User: The target is bacterial L-threonylcarbamoyladenylate synthase. Where does this nanobody sit on it?

Target sequence: MKSCETSVDLAVEHLRQGHIVAFPTETYYGLAVDPDNQSAVERLFALKNRPVDKPLLLLIENTTQLRNLVSMVPQDFKPLMDKHWPGPLTLVFPALDSVSPKITAGSKTVGVRISPHPIAARLVQKFGKPITATSANLSGKPPAKTALEISTMFVSDIDFILDGGETTAGLCSTIVGLKGSQLIVIRQGEIDIFAA

Starting nanobody: DVQLVESGGGLVQAGGSLRLSCAASGFTYNILASYWGRQAPGKGREWVSGIRWRGDNTYYADSVKGRFTISRDNAKNTLYLQMNNLKPEDTALYYCARQGVGGGGNLYWGQGTQVTVSS

The predicted pose of the binder on its target:
């Protein structure tokens, strides 16, 4: 394993400076900025040529961090969190007004997951607050699975790369939200929330 | 063979100046960012400054802001740290580090150069 505490320390300092950090997760490599830094978020959208109406997903360290992101935890989400977190399940919560519209894309919702990947978990832990976790890809291209793919794809447009080797997933996270009071699967990944 | 070699350290009186250099060789890829770090006796490592490939500063530690300036010469593949108004607490082994784009995110390290600031 090539990850070490000094690399995570540099990544955290980059995030504090409003920079873009690539990092591994249990699915693919992601791109992190401080979600509270408006210019960093704008730079991330520009880097990916991402439509402003597509929300950014967040990683958190643990469920206590939901207090600063969500206005309520739906009852139907609690068994999903207990069963699947940490894991490749993203839940879309009603957002607090304090969550930037650049993150929510005006939806008043925020997608959140707890990653089990040791480097992603350590990065969020050391940063001490949520980070963005959008897939590390150029528009229309597959997400990156290695630090080499990141460096090739983005060249010098990313500020730091946390190398955690090759990610092992063949699928993105499952994204689940609510339509009214009903659970809906917005994107099907590895987790099947309806399986026994 | 990827190599980073620091130079320009030495003994200097408080209030003085030094310029450190870090010569790089064996890199066949673009540099994402370069950094200066230091380790004082009996203390942990501290990142001092960083500069992105595009030339803007990414970081100065609070303890050195206004006194130290990081720069680079891409033609010579050399990173610099201009250190002014040196203080005894700046005494440390200074080392450079670099992350390359084509290097798969690897962080490469030099061996360091000693800076000693006498009161």
């Amino acid at each position: 394993m090539k990850s070490c505490e000094t690399s995570v320390d540099l990544a955290v300092e980059h995030l504090r400076q409003g920079h873009i950090v690539a990092f591994p997760t249990e699915t693919y490599y992601g791109l992190a900025v401080d979600p509270d830094n408006q210019s960093a978020v704008e730079r991330l959208f520009a880097l990916k040529n991402r439509p402003v109406d597509k929300p950014l997903l967040l990683l958190i360290e643990n469920t206590t961090q939901l207090r600063n992101l969500v206005s309520m935890v739906p009852q139907d989400f609690k068994p999903l969190m207990d069963k699947h977190w940490p894991g490749p399940l993203t839940l879309v919560f009603p957002a607090l007004d304090s969550v930037s519209p650049k993150i929510t894309a005006g939806s008043k919702t925020v997608g959140v997951r707890i990653s089990p990947h040791p480097i992603a978990a350590r990065l969020v832990q050391k940063f001490g607050k949520p980070i963005t976790a959008t897939s590390a890809n150029l528009s229309g291209k597959p997400p990156a699975k290695t630090a080499l793919e990141i460096s090739t794809m983005f060249v010098s447009d990313i500020d730091f790369i946390l190398d955690g080797g090759e990610t092992t997933a063949g699928l993105c996270s499952t994204i689940v939200g609510l339509k009214g009071s009903q659970l809906i699967v917005i994107r099907q990944g590895e987790i099947d929330i309806f399986a026994a | 063979d990827v190599q980073l070699v620091e130079s320009g350290g030495g003994l200097v009186q408080a209030g003085g100046s030094l310029r450190l250099s870090c010569a790089a060789s064996g890199f066949t890829y673009n540099i994402l960012a370069s950094y200066w770090g230091r380790q004082a006796p009996g203390k942990g490592r501290e990142w001092v400054s960083g500069i992105r490939w595009r030339g803007d500063n990414t970081y100065y530690a609070d303890s050195v802001k206004g006194r130290f300036t990081i720069s680079r010469d891409n033609a010579k593949n050399t990173l610099y740290l201009q250190m002014n108004n040196l203080k005894p607490e700046d005494t440390a082994l200074y080392y450079c580090a670099r992350q390359g784009v084509g290097g798969g995110g690897n962080l490469y390290w030099g061996q360091g150069t000693q800076v000693t600031v006498s009161s």

Model: The site combines helical target residues, including Leu10, His14 and Ser151, with His19 and a loop stretch from Val155 to Asp163 that mixes acidic and hydrophobic side chains. Every complex here is a model, and every outcome is predicted rather than measured. Numbering runs sequentially along each chain, not by an antibody scheme.

User: What does alanine 33 to tryptophan do in the binder's CDR1?

Model: It comes out ahead in the prediction and becomes the current lead. Alanine only grazes target Asp159, whereas tryptophan lies against His14, His19 and Asp159 and hydrogen-bonds to the aspartate. Filling that space apparently outweighs losing binder Arg52's salt bridge to Asp159.

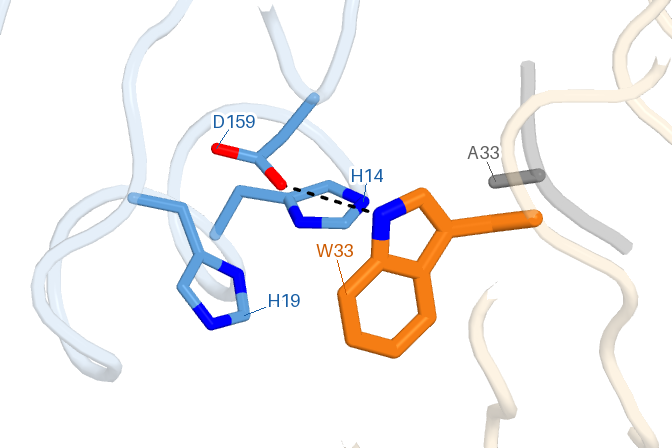
Alanine 33 to tryptophan, with the old side chain gray, the new one orange, and target His14, His19 and Asp159 blue. Dashes in these pictures mark polar contacts in a single prediction; the discussion ignores those that don't recur across predictions.

User: And asparagine 57 to tyrosine, in CDR2?

Model: This variant falls behind the current lead. Asparagine hydrogen-bonds to target His19, while tyrosine finds no lasting partner. Binder Arg52 also loses its bond to target Ser156 and sits near the target's similarly charged Arg43, so the bulky ring may disturb its surroundings.

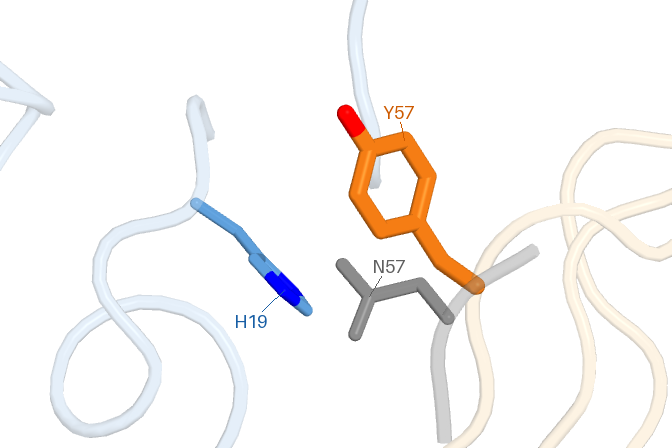
Asparagine 57 to tyrosine, beside target His19.

User: What about arginine 52 to tyrosine, in the same loop?

Model: The prediction puts it behind. Both side chains hydrogen-bond to the backbone of target Ser156, so the contacts don't explain the result. Arginine's positive charge may better suit this acidic stretch.

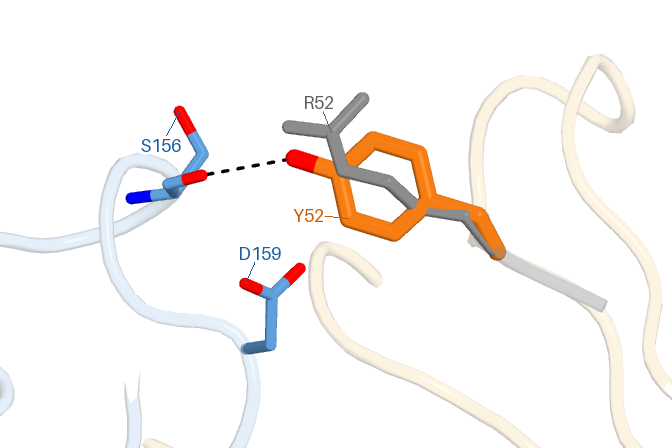
Arginine 52 to tyrosine, near target Ser156 and Asp159.

User: Suppose we combine tyrosine 35 to asparagine, glutamine 99 to histidine, glycine 105 to glutamine and leucine 107 to tryptophan?

Model: That comes out far behind, with no reliable placement on the target. In the current lead, binder Tyr35 and Leu107 rest on target Leu10, and binder Gln99 on target Phe160. Disrupting this hydrophobic patch is a plausible cause, but no single substitution can be blamed.

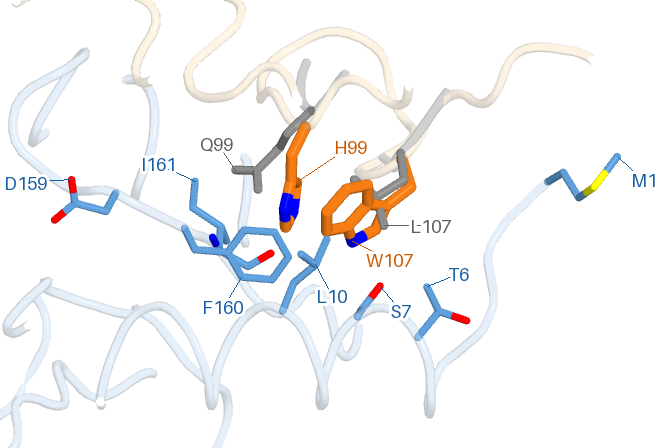
Glutamine 99 to histidine and leucine 107 to tryptophan, overlaid on the earlier pose near target Leu10 and Phe160.

User: How does glycine 102 to aspartate fare in CDR3?

Model: It comes out about level, so glycine stays. Neither residue steadily touches the target, which probably leaves the new charge little to do.

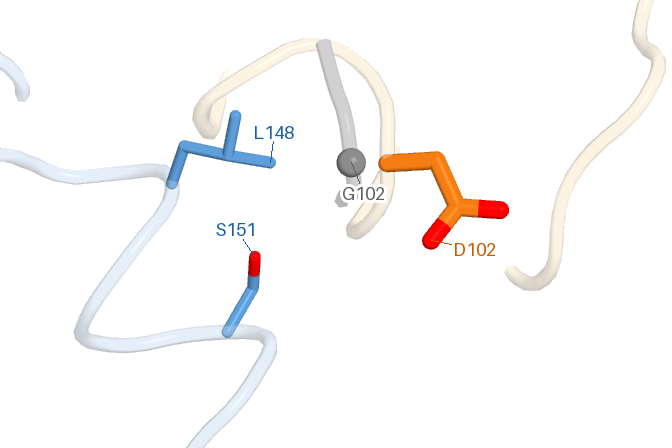
Glycine 102 to aspartate, with target Leu148 and Ser151.

User: What of tryptophan 33 to leucine, tryptophan 53 to leucine, glutamine 99 to phenylalanine and glycine 104 to phenylalanine?

Model: The variant lands far behind, and its pose is uncertain. It gives up binder Trp33's broad contact and hydrogen bond, and replaces the residues lying against target Ser156 and Phe160. Their separate costs are unknown.

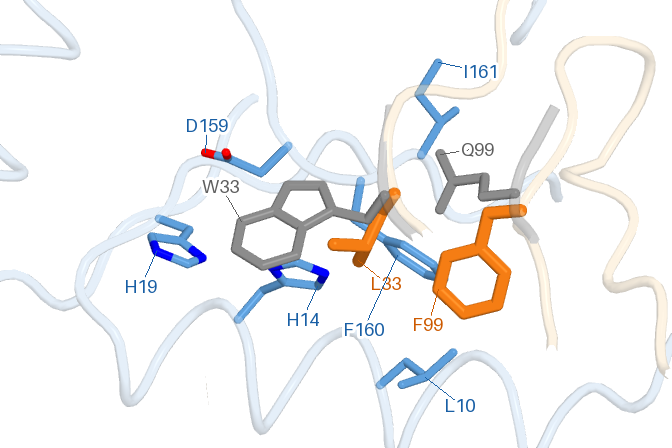
Glutamine 99 to phenylalanine and tryptophan 33 to leucine, overlaid on the earlier pose near target His14, Asp159 and Phe160.

User: And tryptophan 33 to tyrosine, arginine 52 to histidine, glycine 102 to asparagine and glycine 105 to phenylalanine?

Model: Together they come out behind. Binder Tyr33 keeps tryptophan's neighbours but lacks the hydrogen bond to target Asp159, and binder His52 merely brushes target Ser156. In CDR3, Phe105 gains contacts, including target Ile161 and Asp163, while binder Val101 leaves target Ser151. The gains seemingly fail to cover the losses.

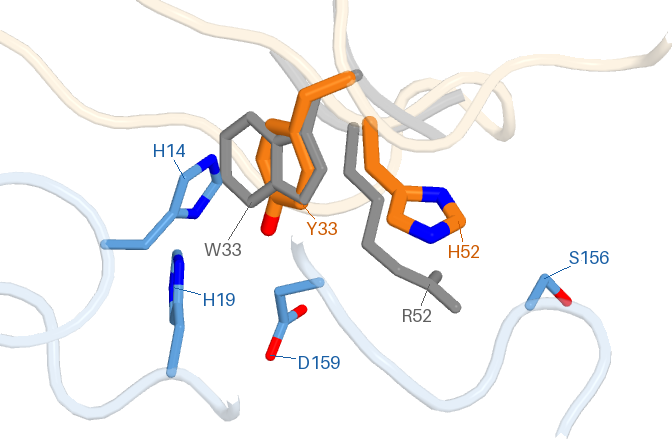
Tryptophan 33 to tyrosine and arginine 52 to histidine, with target His14, His19, Ser156 and Asp159.

User: What happens with tyrosine 35 to isoleucine alone, in CDR1?

Model: It drops far behind, with no dependable pose. Tyrosine touches target Leu10 and hydrogen-bonds to His14. Isoleucine is hydrophobic but shorter and has no hydroxyl, suggesting that this position needs the ring's reach and polar tip.

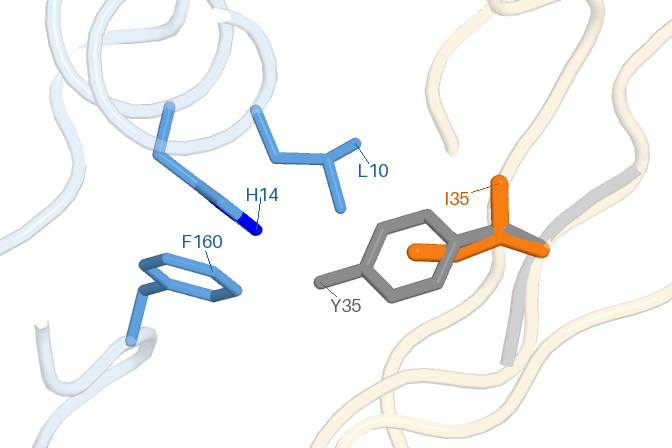
Tyrosine 35 to isoleucine, overlaid on the earlier pose near target Leu10, His14 and Phe160.

User: And glycine 105 to alanine, in CDR3?

Model: This one comes out ahead and becomes the current lead. Glycine only skims target Ile161; alanine settles against it, and its backbone hydrogen-bonds to target Asp163. The methyl group probably fills a small gap and steadies the glycine-rich loop.

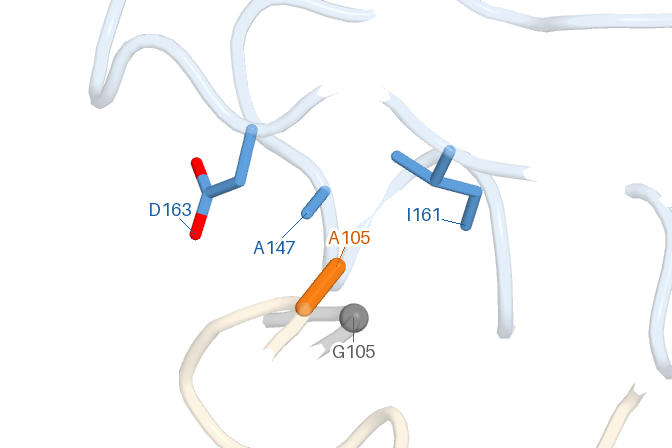
Glycine 105 to alanine, with target Ala147, Ile161 and Asp163.

User: How about aspartate 56 to serine with asparagine 57 to serine?

Model: The pair moves ahead in the prediction, and both are kept. These CDR2 positions have little target contact before and none that lasts afterward, but binder Arg52 regains its salt bridge to target Asp159. Removing a nearby negative charge may free the arginine, though neither substitution is tested alone.

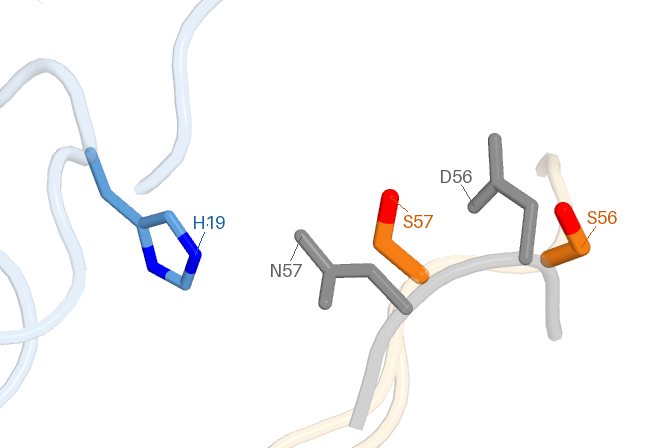
Aspartate 56 to serine and asparagine 57 to serine, with target His19.

User: What about tryptophan 53 to aspartate, arginine 54 to serine, valine 101 to isoleucine and glycine 104 to serine?

Model: That variant is far behind the current lead. Binder Ile101 keeps target Ser151 but loses Ile161, binder Ala105 stops resting against target Asp163, and binder Trp33's hydrogen bond shifts to the backbone of target Asp159. Several small disruptions may add up.

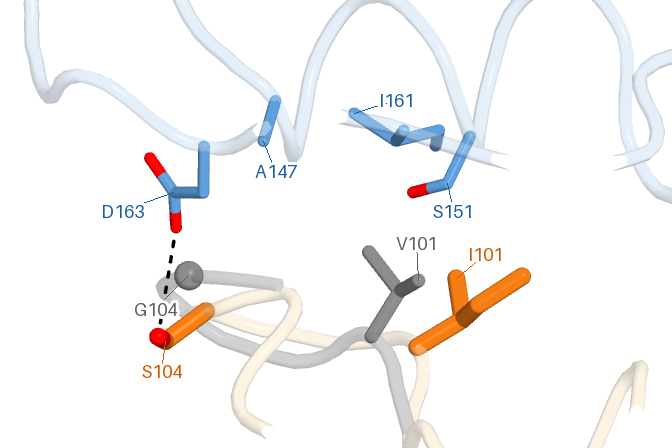
Valine 101 to isoleucine and glycine 104 to serine, with target Ser151, Ile161 and Asp163.

User: And glutamine 99 to leucine with glycine 103 to aspartate, both in CDR3?

Model: The prediction places them far behind. Leucine still meets target Phe160 but loses glutamine's contact with Ile161, including a hydrogen bond to its backbone. Aspartate, like glycine, hardly reaches target Leu148. The missing amide is a likely cause, although the added charge could contribute.

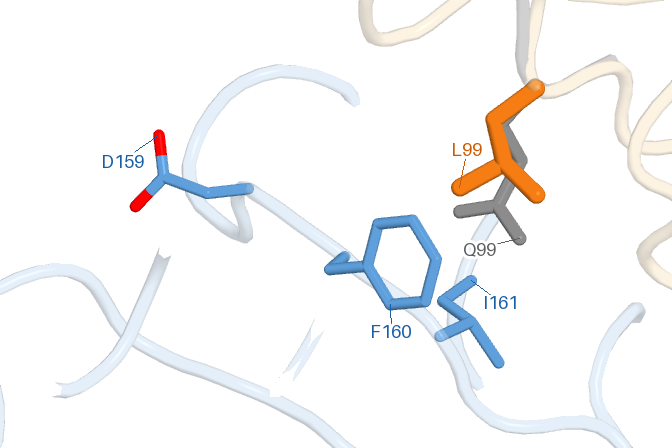
Glutamine 99 to leucine, with target Asp159, Phe160 and Ile161.

User: What comes of tyrosine 35 to leucine, arginine 52 to valine, glycine 102 to phenylalanine and alanine 105 to lysine?

Model: They come out far behind, without a trustworthy pose. Leucine cannot make tyrosine's hydrogen bond to target His14, valine cannot form arginine's salt bridge with Asp159, and lysine may crowd Ile161. Any of these could matter.

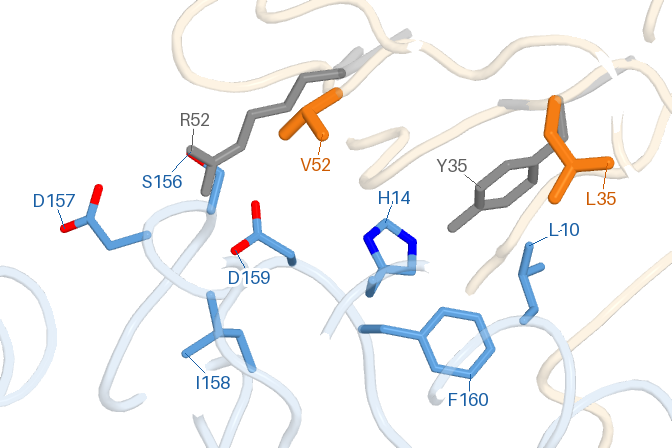
Tyrosine 35 to leucine and arginine 52 to valine, overlaid on the earlier pose near target His14, Ser156 and Asp159.

User: And asparagine 30 to arginine, arginine 54 to aspartate, glycine 103 to proline and glycine 104 to serine?

Model: This variant pulls ahead and becomes the current lead. In CDR1, position 30 trades a hydrogen bond to target Ser151 for contact with Val155 and Ser156, plausibly through arginine's longer reach. Binder Leu32 gains target Asp159, and binder Trp53 gains target Ser156. The other substituted positions touch little or nothing, but credit belongs to the whole set.

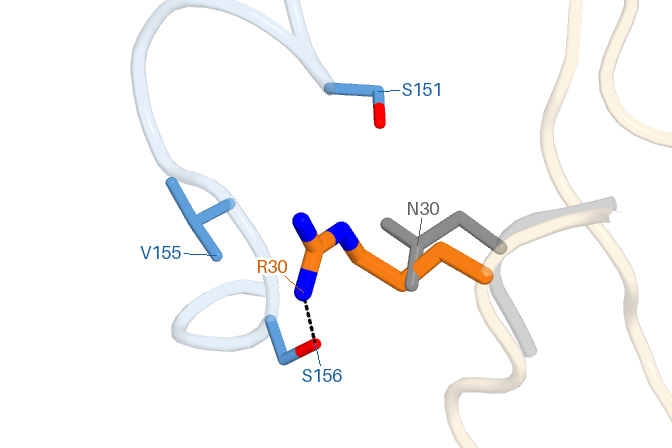
Asparagine 30 to arginine, with target Ser151, Val155 and Ser156.

User: What about arginine 30 to glutamate, tryptophan 33 to histidine, tyrosine 35 to arginine and glycine 102 to aspartate?

Model: That set falls far behind and cannot be placed with confidence. It replaces both binder rings that meet target His14 and adds acids near an already acidic surface, either of which might hurt.

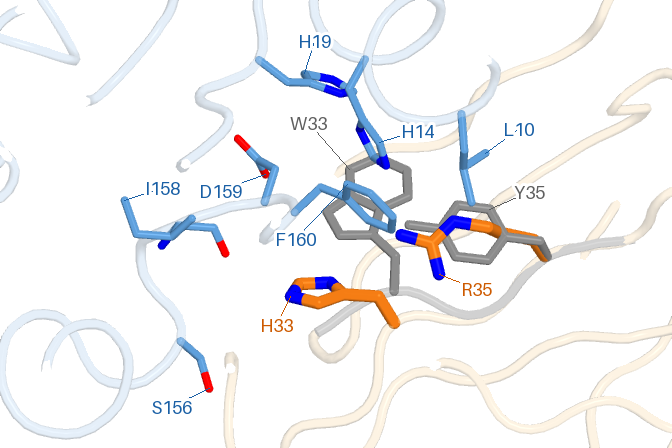
Tyrosine 35 to arginine and tryptophan 33 to histidine, overlaid on the earlier pose near target Leu10, His14 and Asp159.

User: And proline 103 to alanine with serine 104 to glycine?

Model: The prediction is roughly even, so the current lead stays. Old and new residues alike only brush target Leu148, Ala147 and Asp163, suggesting that neither proline nor serine is essential.

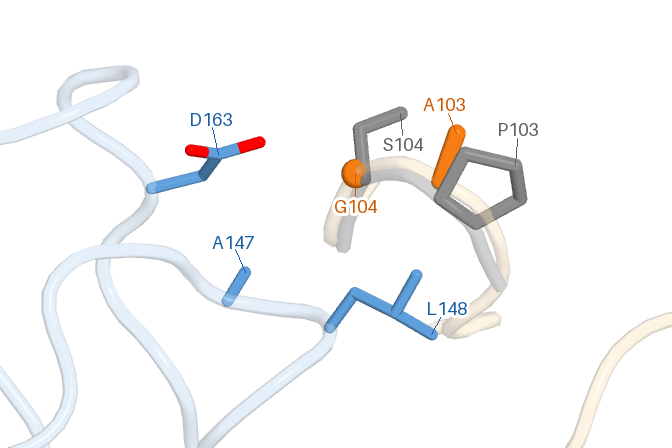
Proline 103 to alanine and serine 104 to glycine, with target Ala147, Leu148 and Asp163.

User: Which design is best overall?

Model: The current lead, which comes out far ahead of the start and has a confidently modelled interface. It carries the new residues Arg30, Trp33, Asp54, Ser56, Ser57, Pro103, Ser104 and Ala105.

Its sequence: DVQLVESGGGLVQAGGSLRLSCAASGFTYRILWSYWGRQAPGKGREWVSGIRWDGSSTYYADSVKGRFTISRDNAKNTLYLQMNNLKPEDTALYYCARQGVGPSANLYWGQGTQVTVSS

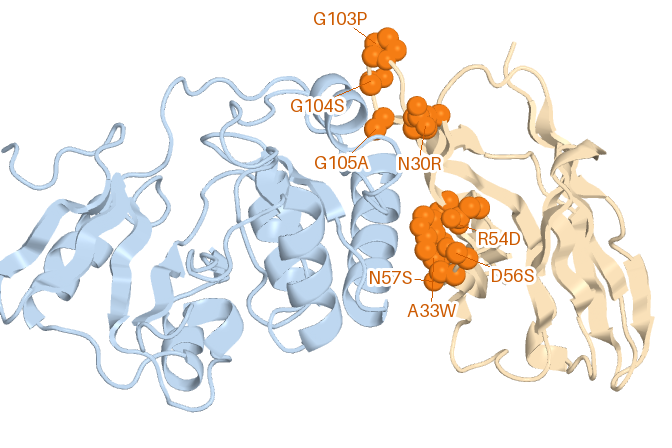
The whole final complex, with the target pale blue, the binder pale orange and side chains that differ from the start as orange spheres.

User: So what does this target want from a binder?

Model: The predictions favor hydrogen-bonding aromatics in CDR1: Trp33 against target His14, His19 and Asp159, and Tyr35 against target Leu10, His14 and Phe160. In CDR3, they favor Gln99's amide bonding to the backbone of target Ile161, with compact, hydrophobic Val101 and Ala105 against that same residue. Arginine suits binder position 52, which pairs with target Asp157 in the final model, and binder Arg30 fits beside target Val155, though its own contribution is untested.

Avoid swapping binder Tyr35 for an aliphatic residue or putting tyrosine at 52 or 57, and be wary of combinations that remove the hydrogen bonds of Trp33 or Gln99. Binder positions 102 to 104 make little contact and appear more forgiving.